Q: The target is a bacterial Rrf2 family transcriptional regulator: MSYSLSLSKAILVVIFVSDKIQQGMFDFLPTKTIAEVINIPRPTLVKILQNLSRVGILETKEGKNGGVRLAKSPKELTVLDIFNAMESDKSLFQTSFNILAEGGRPDKAQESVAQLLNSAEREMKKTLATKTIAEILEEMS

The starting nanobody, numbered sequentially along its chain, is: QLQLVESGGGLVQAGGSMRLSCAASRNVRGDEVGWHRQAPGKQRELVAKILVDDTKYADSVKGRFTISRDNTKNTVYLQMNSLKVEDTAVYYCAAQSFFESEPYWGQGTQVTVSS

Backbone model:
């Protein structure tokens, strides 16, 4: 699964959980219900839920009345938080290069490209930090 | 476009039972499907709703009404037992996808409970 597809699914899962818990239909939203409504294969959903739970975005409950709910307010939860939870150790850009050529010019080129890509990644993360789940829910209404 | 057609209403004596049907034009298992009712001079109120296998009921009907579905017929049912005169209303089926901001409504079916 591509990097961007996993992130989009994780954002959608969080939005869905937030919406259904706010509506009062569920105390904890069953994993089966998420998988069926969002149309996500169970193995993929389990991995998403594990990542989100590991960093404290979701809370889980076992048993027949179990499932997941937000551990944080949608007003305090940004898209960047979800991005960071789904980041398994990959940057958006590879910033370390193995150049076979040696010398001052190849080193400067690698340094310049790494600085550019790091700057782009920082700006992307700043943008993701400006949008909360609560704001997305309001825009859906 | 989703179409919903209610059926099964009519006249029933207090203490009796009745089953309403809501036939959908497509599979609605992933939609939030609910029964609402509106008595004369009153506002429309939620009676019961179902999403996948999970159900919720208004306090006034808990223990008496059961919402269920038959996925092979794209139909959602409301089984109403121990009916009371105050259950008299037009009953509407509604369905809403998570991905849409507005529900689809049926045209309603009259339920009249006589003493």
């Amino acid at each position: 699964m591509s990097y961007s597809l996993s992130l989009s699914k994780a954002i959608l899962v969080v939005i869905f959980v937030s919406d259904k818990i706010q509506q009062g239909m569920f105390d904890f939203l069953p994993t089966k219900t998420i998988a069926e409504v969002i149309n996500i294969p169970r193995p993929t959903l389990v991995k998403i839920l594990q990542n989100l739970s590991r960093v404290g975005i979701l809370e889980t409950k076992e048993g027949k009345n179990g499932g997941v709910r937000l551990a944080k307010s949608p007003k305090e939860l940004t898209v960047l938080d979800i991005f960071n939870a789904m980041e398994s150790d990959k940057s958006l850009f590879q910033t370390s290069f193995n150049i076979l050529a040696e010398g001052g010019r190849p080193d400067k080129a690698q340094e310049s490209v790494a600085q550019l890509l790091n700057s782009a990644e920082r700006e992307m993360k700043k943008t993701l930090a400006t949008k909360t789940i609560a704001e997305i829910l309001e825009e859906m209404s | 476009q989703l179409q919903l057609v209610e059926s099964g209403g009519g006249l029933v004596q207090a203490g009796g039972s009745m089953r309403l049907s809501c036939a959908a034009s497509r599979n609605v298992r992933g939609d939030e499907v609910g029964w609402h009712r509106q008595a004369p001079g009153k506002q429309r109120e939620l009676v019961a709703k179902i999403l996948v296998d999970d159900t919720k009921y208004a306090d006034s009907v808990k223990g008496r009404f059961t919402i269920s579905r038959d996925n092979t017929k794209n139909t959602v049912y409301l089984q109403m037992n121990s009916l009371k005169v105050e259950d008299t209303a037009v009953y509407y089926c509604a369905a809403q996808s998570f991905f849409e901001s507005e529900p689809y409504w049926g045209q309603g079916t009259q339920v009249t409970v006589s003493s």

A: All structures and binding effects here are computed, so experiments might show something different.

Q: Does E32D together with D54G disrupt the binder's association with the target?

A: Yes, association is predicted to be severely disrupted. In the parent sequence, binder E32 in CDR1 forms a salt bridge with target K20, while binder D54 in CDR2 rests against target F26 and hydrogen-bonds to target T33. The shorter aspartate may not reach the lysine, and glycine has no side chain to offer. The mutant cannot be placed reliably, though, and neither mutation can be blamed alone.

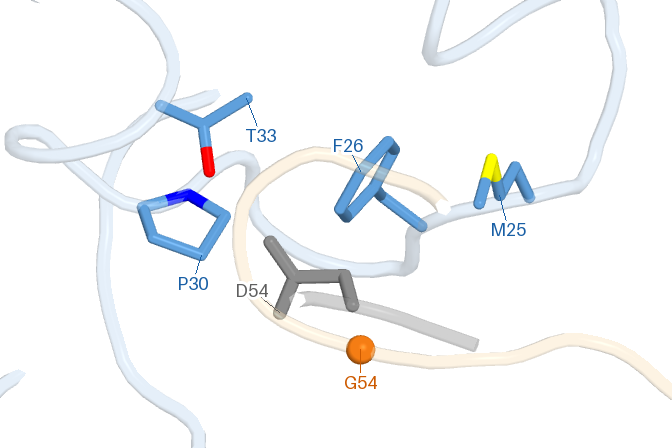
D54G laid onto the parent's pose near target M25, F26, P30 and T33, with the old side chain gray, the new residue orange and target residues blue. Here and below, any dashes link polar atoms that lie close in one sampled model; the description keeps to bonds found in a majority of the models.

Q: What would you expect from L51F with F98L?

A: Expect much weaker binding. Binder L51 in CDR2 nestles among target M25, F26, T33 and V37, and binder F98 in CDR3 meets target I15, F16, D19, I38 and M140. No dependable binding mode emerges for the mutant. Both replacements remain hydrophobic, which suggests that shape matters at one or both sites.

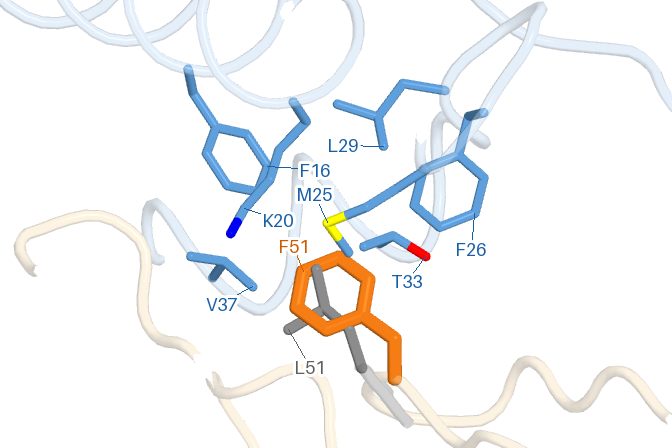
L51F among target F16, K20, M25, F26, T33 and V37.

Q: Give a verdict on E32H with V52L: tighter, looser or the same?

A: Far looser, in the prediction. Histidine gives up the negative charge facing target K20, and leucine adds bulk where binder V52 in CDR2 meets target T33 and E36. Either could hurt, but the mutant's placement is too uncertain to tell.

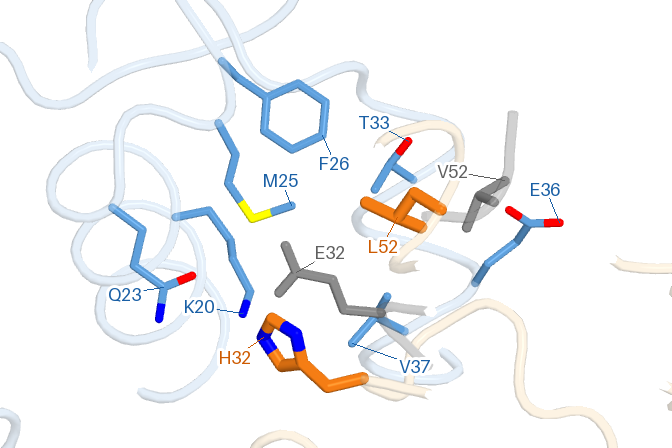
V52L and E32H with target K20, M25, T33, E36 and V37.

Q: Does G30T with D53E disrupt association?

A: No, association is predicted to be promoted. Binder G30 in CDR1 only grazes target V37, whereas threonine lies against both target E36 and V37. At binder position 53 in CDR2, glutamate keeps the salt bridge to target K32. The added packing is a plausible cause, although the longer acid may contribute. Both mutations join the parent sequence.

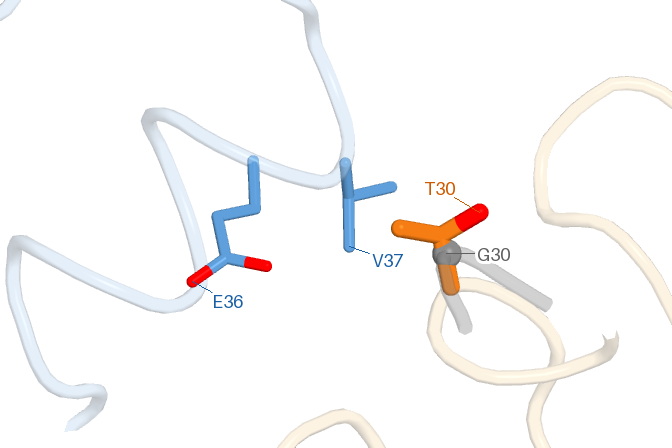
G30T beside target E36 and V37.

Q: What would you expect if D54V and K56Y were applied?

A: Expect stronger binding, probably. Valine loses the hydrogen bond to target T33 but contacts target F26, P30 and T33, a largely nonpolar patch that may suit it better than a charged group. At binder position 56 in CDR2, tyrosine replaces lysine against target M25, and aromatic rings often pair well with methionine. Both are carried forward.

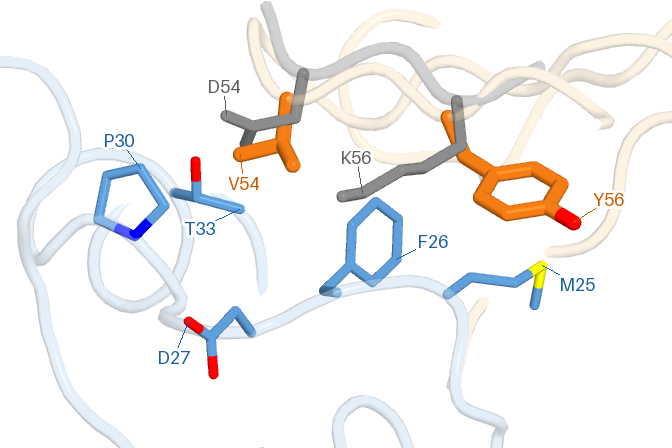
D54V and K56Y near target M25, F26, P30 and T33.

Q: What is the verdict on T30G with V54D?

A: Much looser, as modelled. Glycine loses the packing against target E36 and just brushes target V37. Aspartate regains its hydrogen bond to target T33 but returns a charge beside target F26 and P30. Binder L51 also picks up contact with target K20. This double reversion suggests that binder T30, V54 or both matter considerably, and both stay.

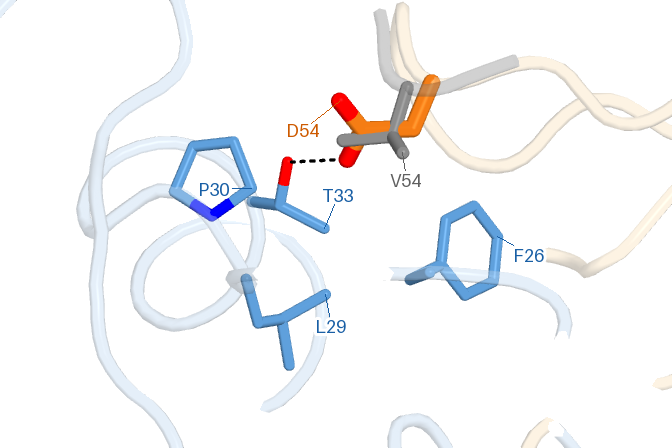
V54D next to target F26, L29, P30 and T33.

Q: Does S101R disrupt association?

A: No, predicted association is essentially unaffected. Binder S101 in CDR3 has no lasting contact with the target, while arginine reaches the backbone of target M140 with a hydrogen bond. That bond may only repay the cost of restraining a long, flexible side chain. Serine stays.

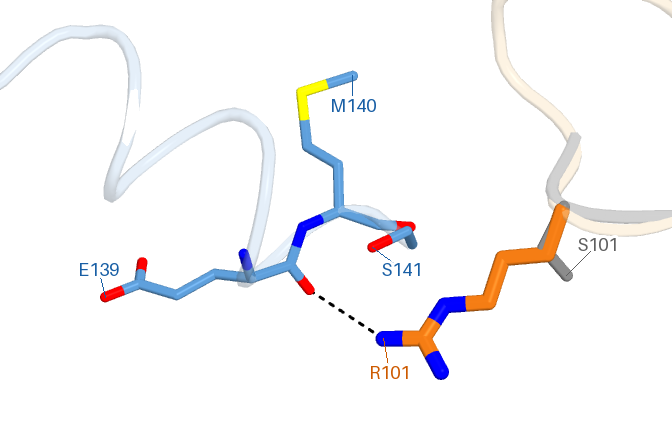
S101R near target E139, M140 and S141.

Q: What should I expect from V52Q?

A: Expect weaker binding. Glutamine keeps valine's contacts with target T33 and E36 and adds a hydrogen bond to the latter. Its neighbors change too: binder T30 loses target E36, binder R29 moves away from target K32, and binder L51 gains target K20. The longer, polar side chain may unsettle the local fit by more than its new bond is worth. Valine is retained.

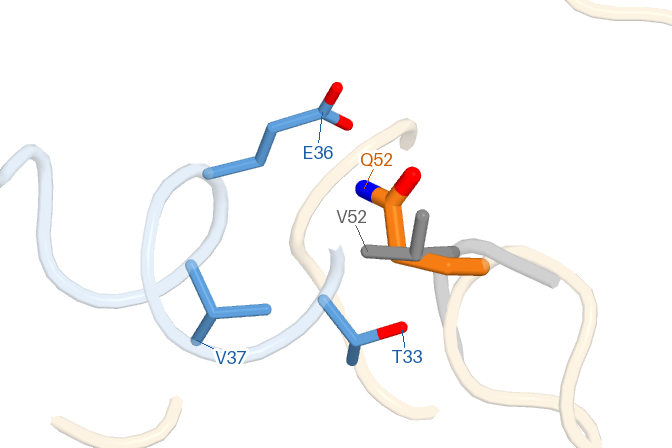
V52Q against target T33, E36 and V37.

Q: Is binding tighter, looser or the same with K49V?

A: Tighter, by prediction. Both lysine and valine at this CDR2 position touch target M25, so the contacts alone do not explain the gain. Valine may provide a nonpolar neighbor for methionine without the cost of partly burying a charge. K49V enters the parent sequence.

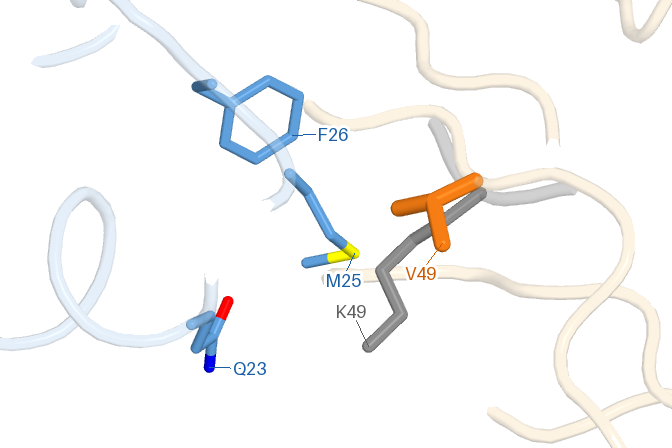
K49V near target Q23, M25 and F26.

Q: Does L51D with Y56I disrupt association?

A: Yes, the predicted disruption is severe. In the parent sequence, binder L51 now sits against target K20, T33 and V37, and binder Y56 against target M25. The mutant has no trustworthy docked arrangement. Burying an acid in leucine's place is a likely problem, though losing the aromatic ring could also count.

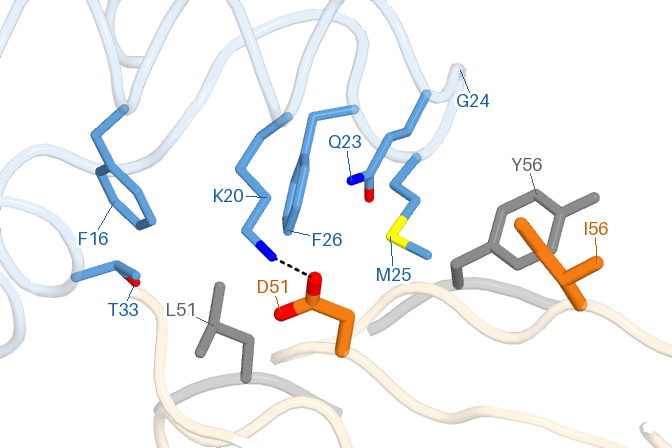
L51D and Y56I with target F16, K20, M25, F26 and T33.

Q: What would you expect from Y56F?

A: Expect roughly unchanged binding. Phenylalanine leans on target M25 as tyrosine does, suggesting that the hydroxyl adds little. The parent sequence keeps tyrosine.

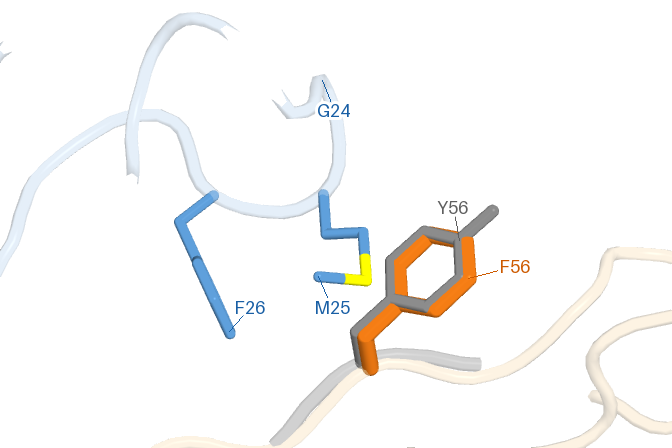
Y56F beside target G24, M25 and F26.

Q: Give a verdict on R29S with F98L.

A: Looser, as computed. Binder R29 in CDR1 forms a salt bridge with target E36 while lying near the like charge of target K32, and serine holds no stable contact. Leucine at binder position 98 keeps target F16 and gains V37, but loses target I15, D19 and M140. Binder L51 also trades target V37 for F26. Poorer filling of the phenylalanine's site may be responsible, but this pair cannot separate the two mutations.

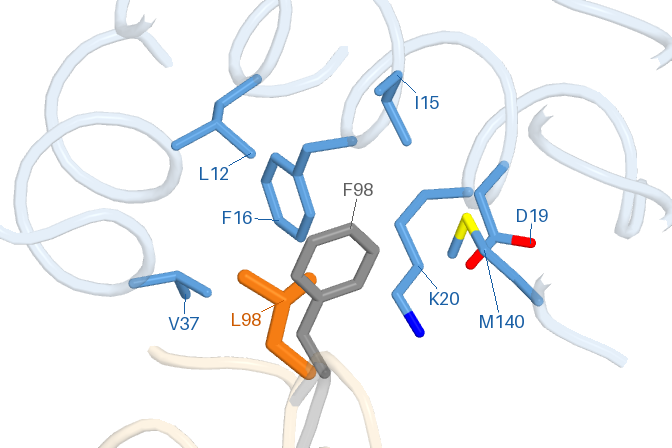
F98L among target I15, F16, D19, V37 and M140.

Q: Does R29V disrupt association?

A: No, modelled association is about the same. Valine only skims target E36, so that salt bridge goes. Binder E53 also loses its bridge to target K32 while gaining contact with target P30, and binder L51 loses target V37. Relief from the repulsion between arginine and target K32 may offset these losses. This tolerance hints that F98L is the costlier half of the previous pair. Arginine stays.

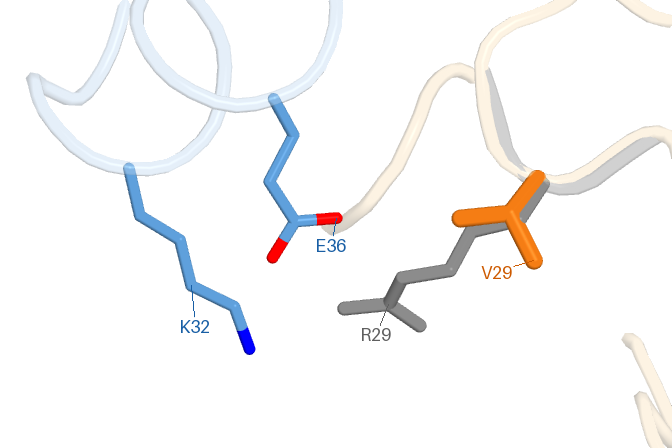
R29V near target K32 and E36.

Q: What would you expect with R29Y?

A: Expect little change in binding. Tyrosine rests against target E36, with neither arginine's attraction to that residue nor its repulsion from target K32. These effects may roughly cancel, and the parent sequence is unchanged.

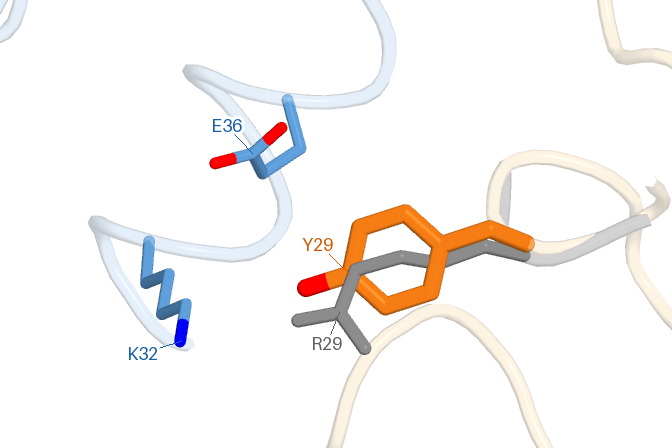
R29Y alongside target K32 and E36.

Q: And Y56K: tighter, looser or the same?

A: Looser, according to the prediction. Lysine still touches target M25 and adds a hydrogen bond to the backbone of target G24, while binder E53 loses its packing against target K32. This single reversion supports a contribution from tyrosine itself, probably because its ring suits the methionine better than a flexible, charged chain does.

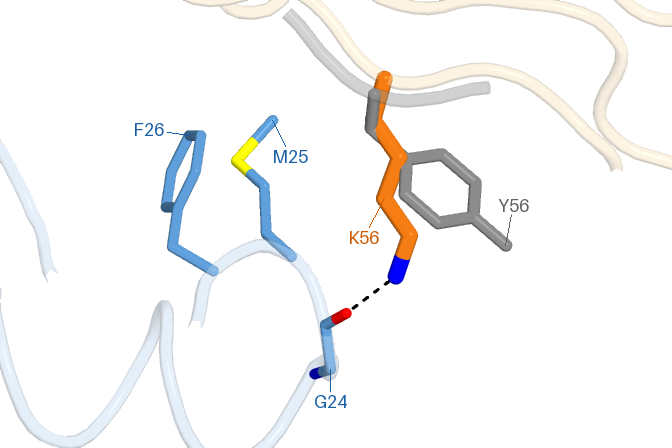
Y56K beside target G24, M25 and F26.

Q: Which design comes out best overall?

A: The one carrying G30T, K49V, D53E, D54V and K56Y, which has a confidently modelled interface and is predicted to bind far better than the start: QLQLVESGGGLVQAGGSMRLSCAASRNVRTDEVGWHRQAPGKQRELVAVILVEVTYYADSVKGRFTISRDNTKNTVYLQMNSLKVEDTAVYYCAAQSFFESEPYWGQGTQVTVSS

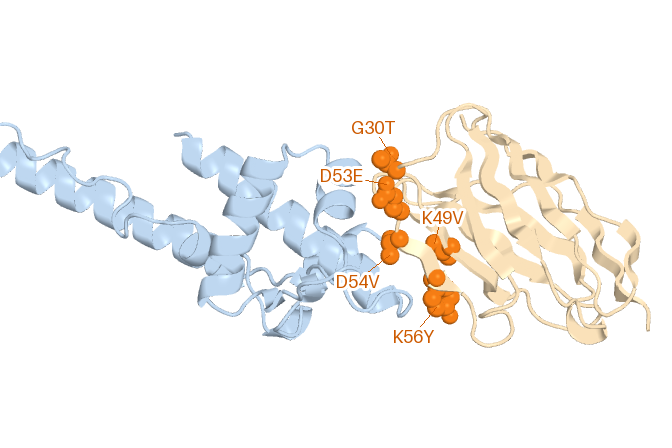
The final complex, with the target pale blue, the binder pale orange and side chains that differ from the start as orange spheres.

Q: What does this target want from a binder?

A: The predictions favor uncharged cover over the target loop residues M25, F26 and P30. That means valine at binder positions 49 and 54 and an aromatic ring at 56, with binder framework residue L46 also touching the methionine. Against the target helix bearing T33, E36 and V37, they favor compact binder residues: T30, L51 and V52. Binder F98 supplies a large ring against target I15, F16, D19 and M140, and the binder acids E32 and E53 pair with target K20 and K32, respectively. The evidence for binder positions 30, 32, 51, 53, 54 and 98 comes only from paired mutations, so their individual shares are uncertain. Binder positions 29 and 101 appear tolerant.

The predictions argue against placing charges on the nonpolar loop patch, lengthening binder V52, or reshaping binder L51 and F98. An extra hydrogen bond is not enough reason for a mutation, since no mutant that gains one here is predicted to bind better.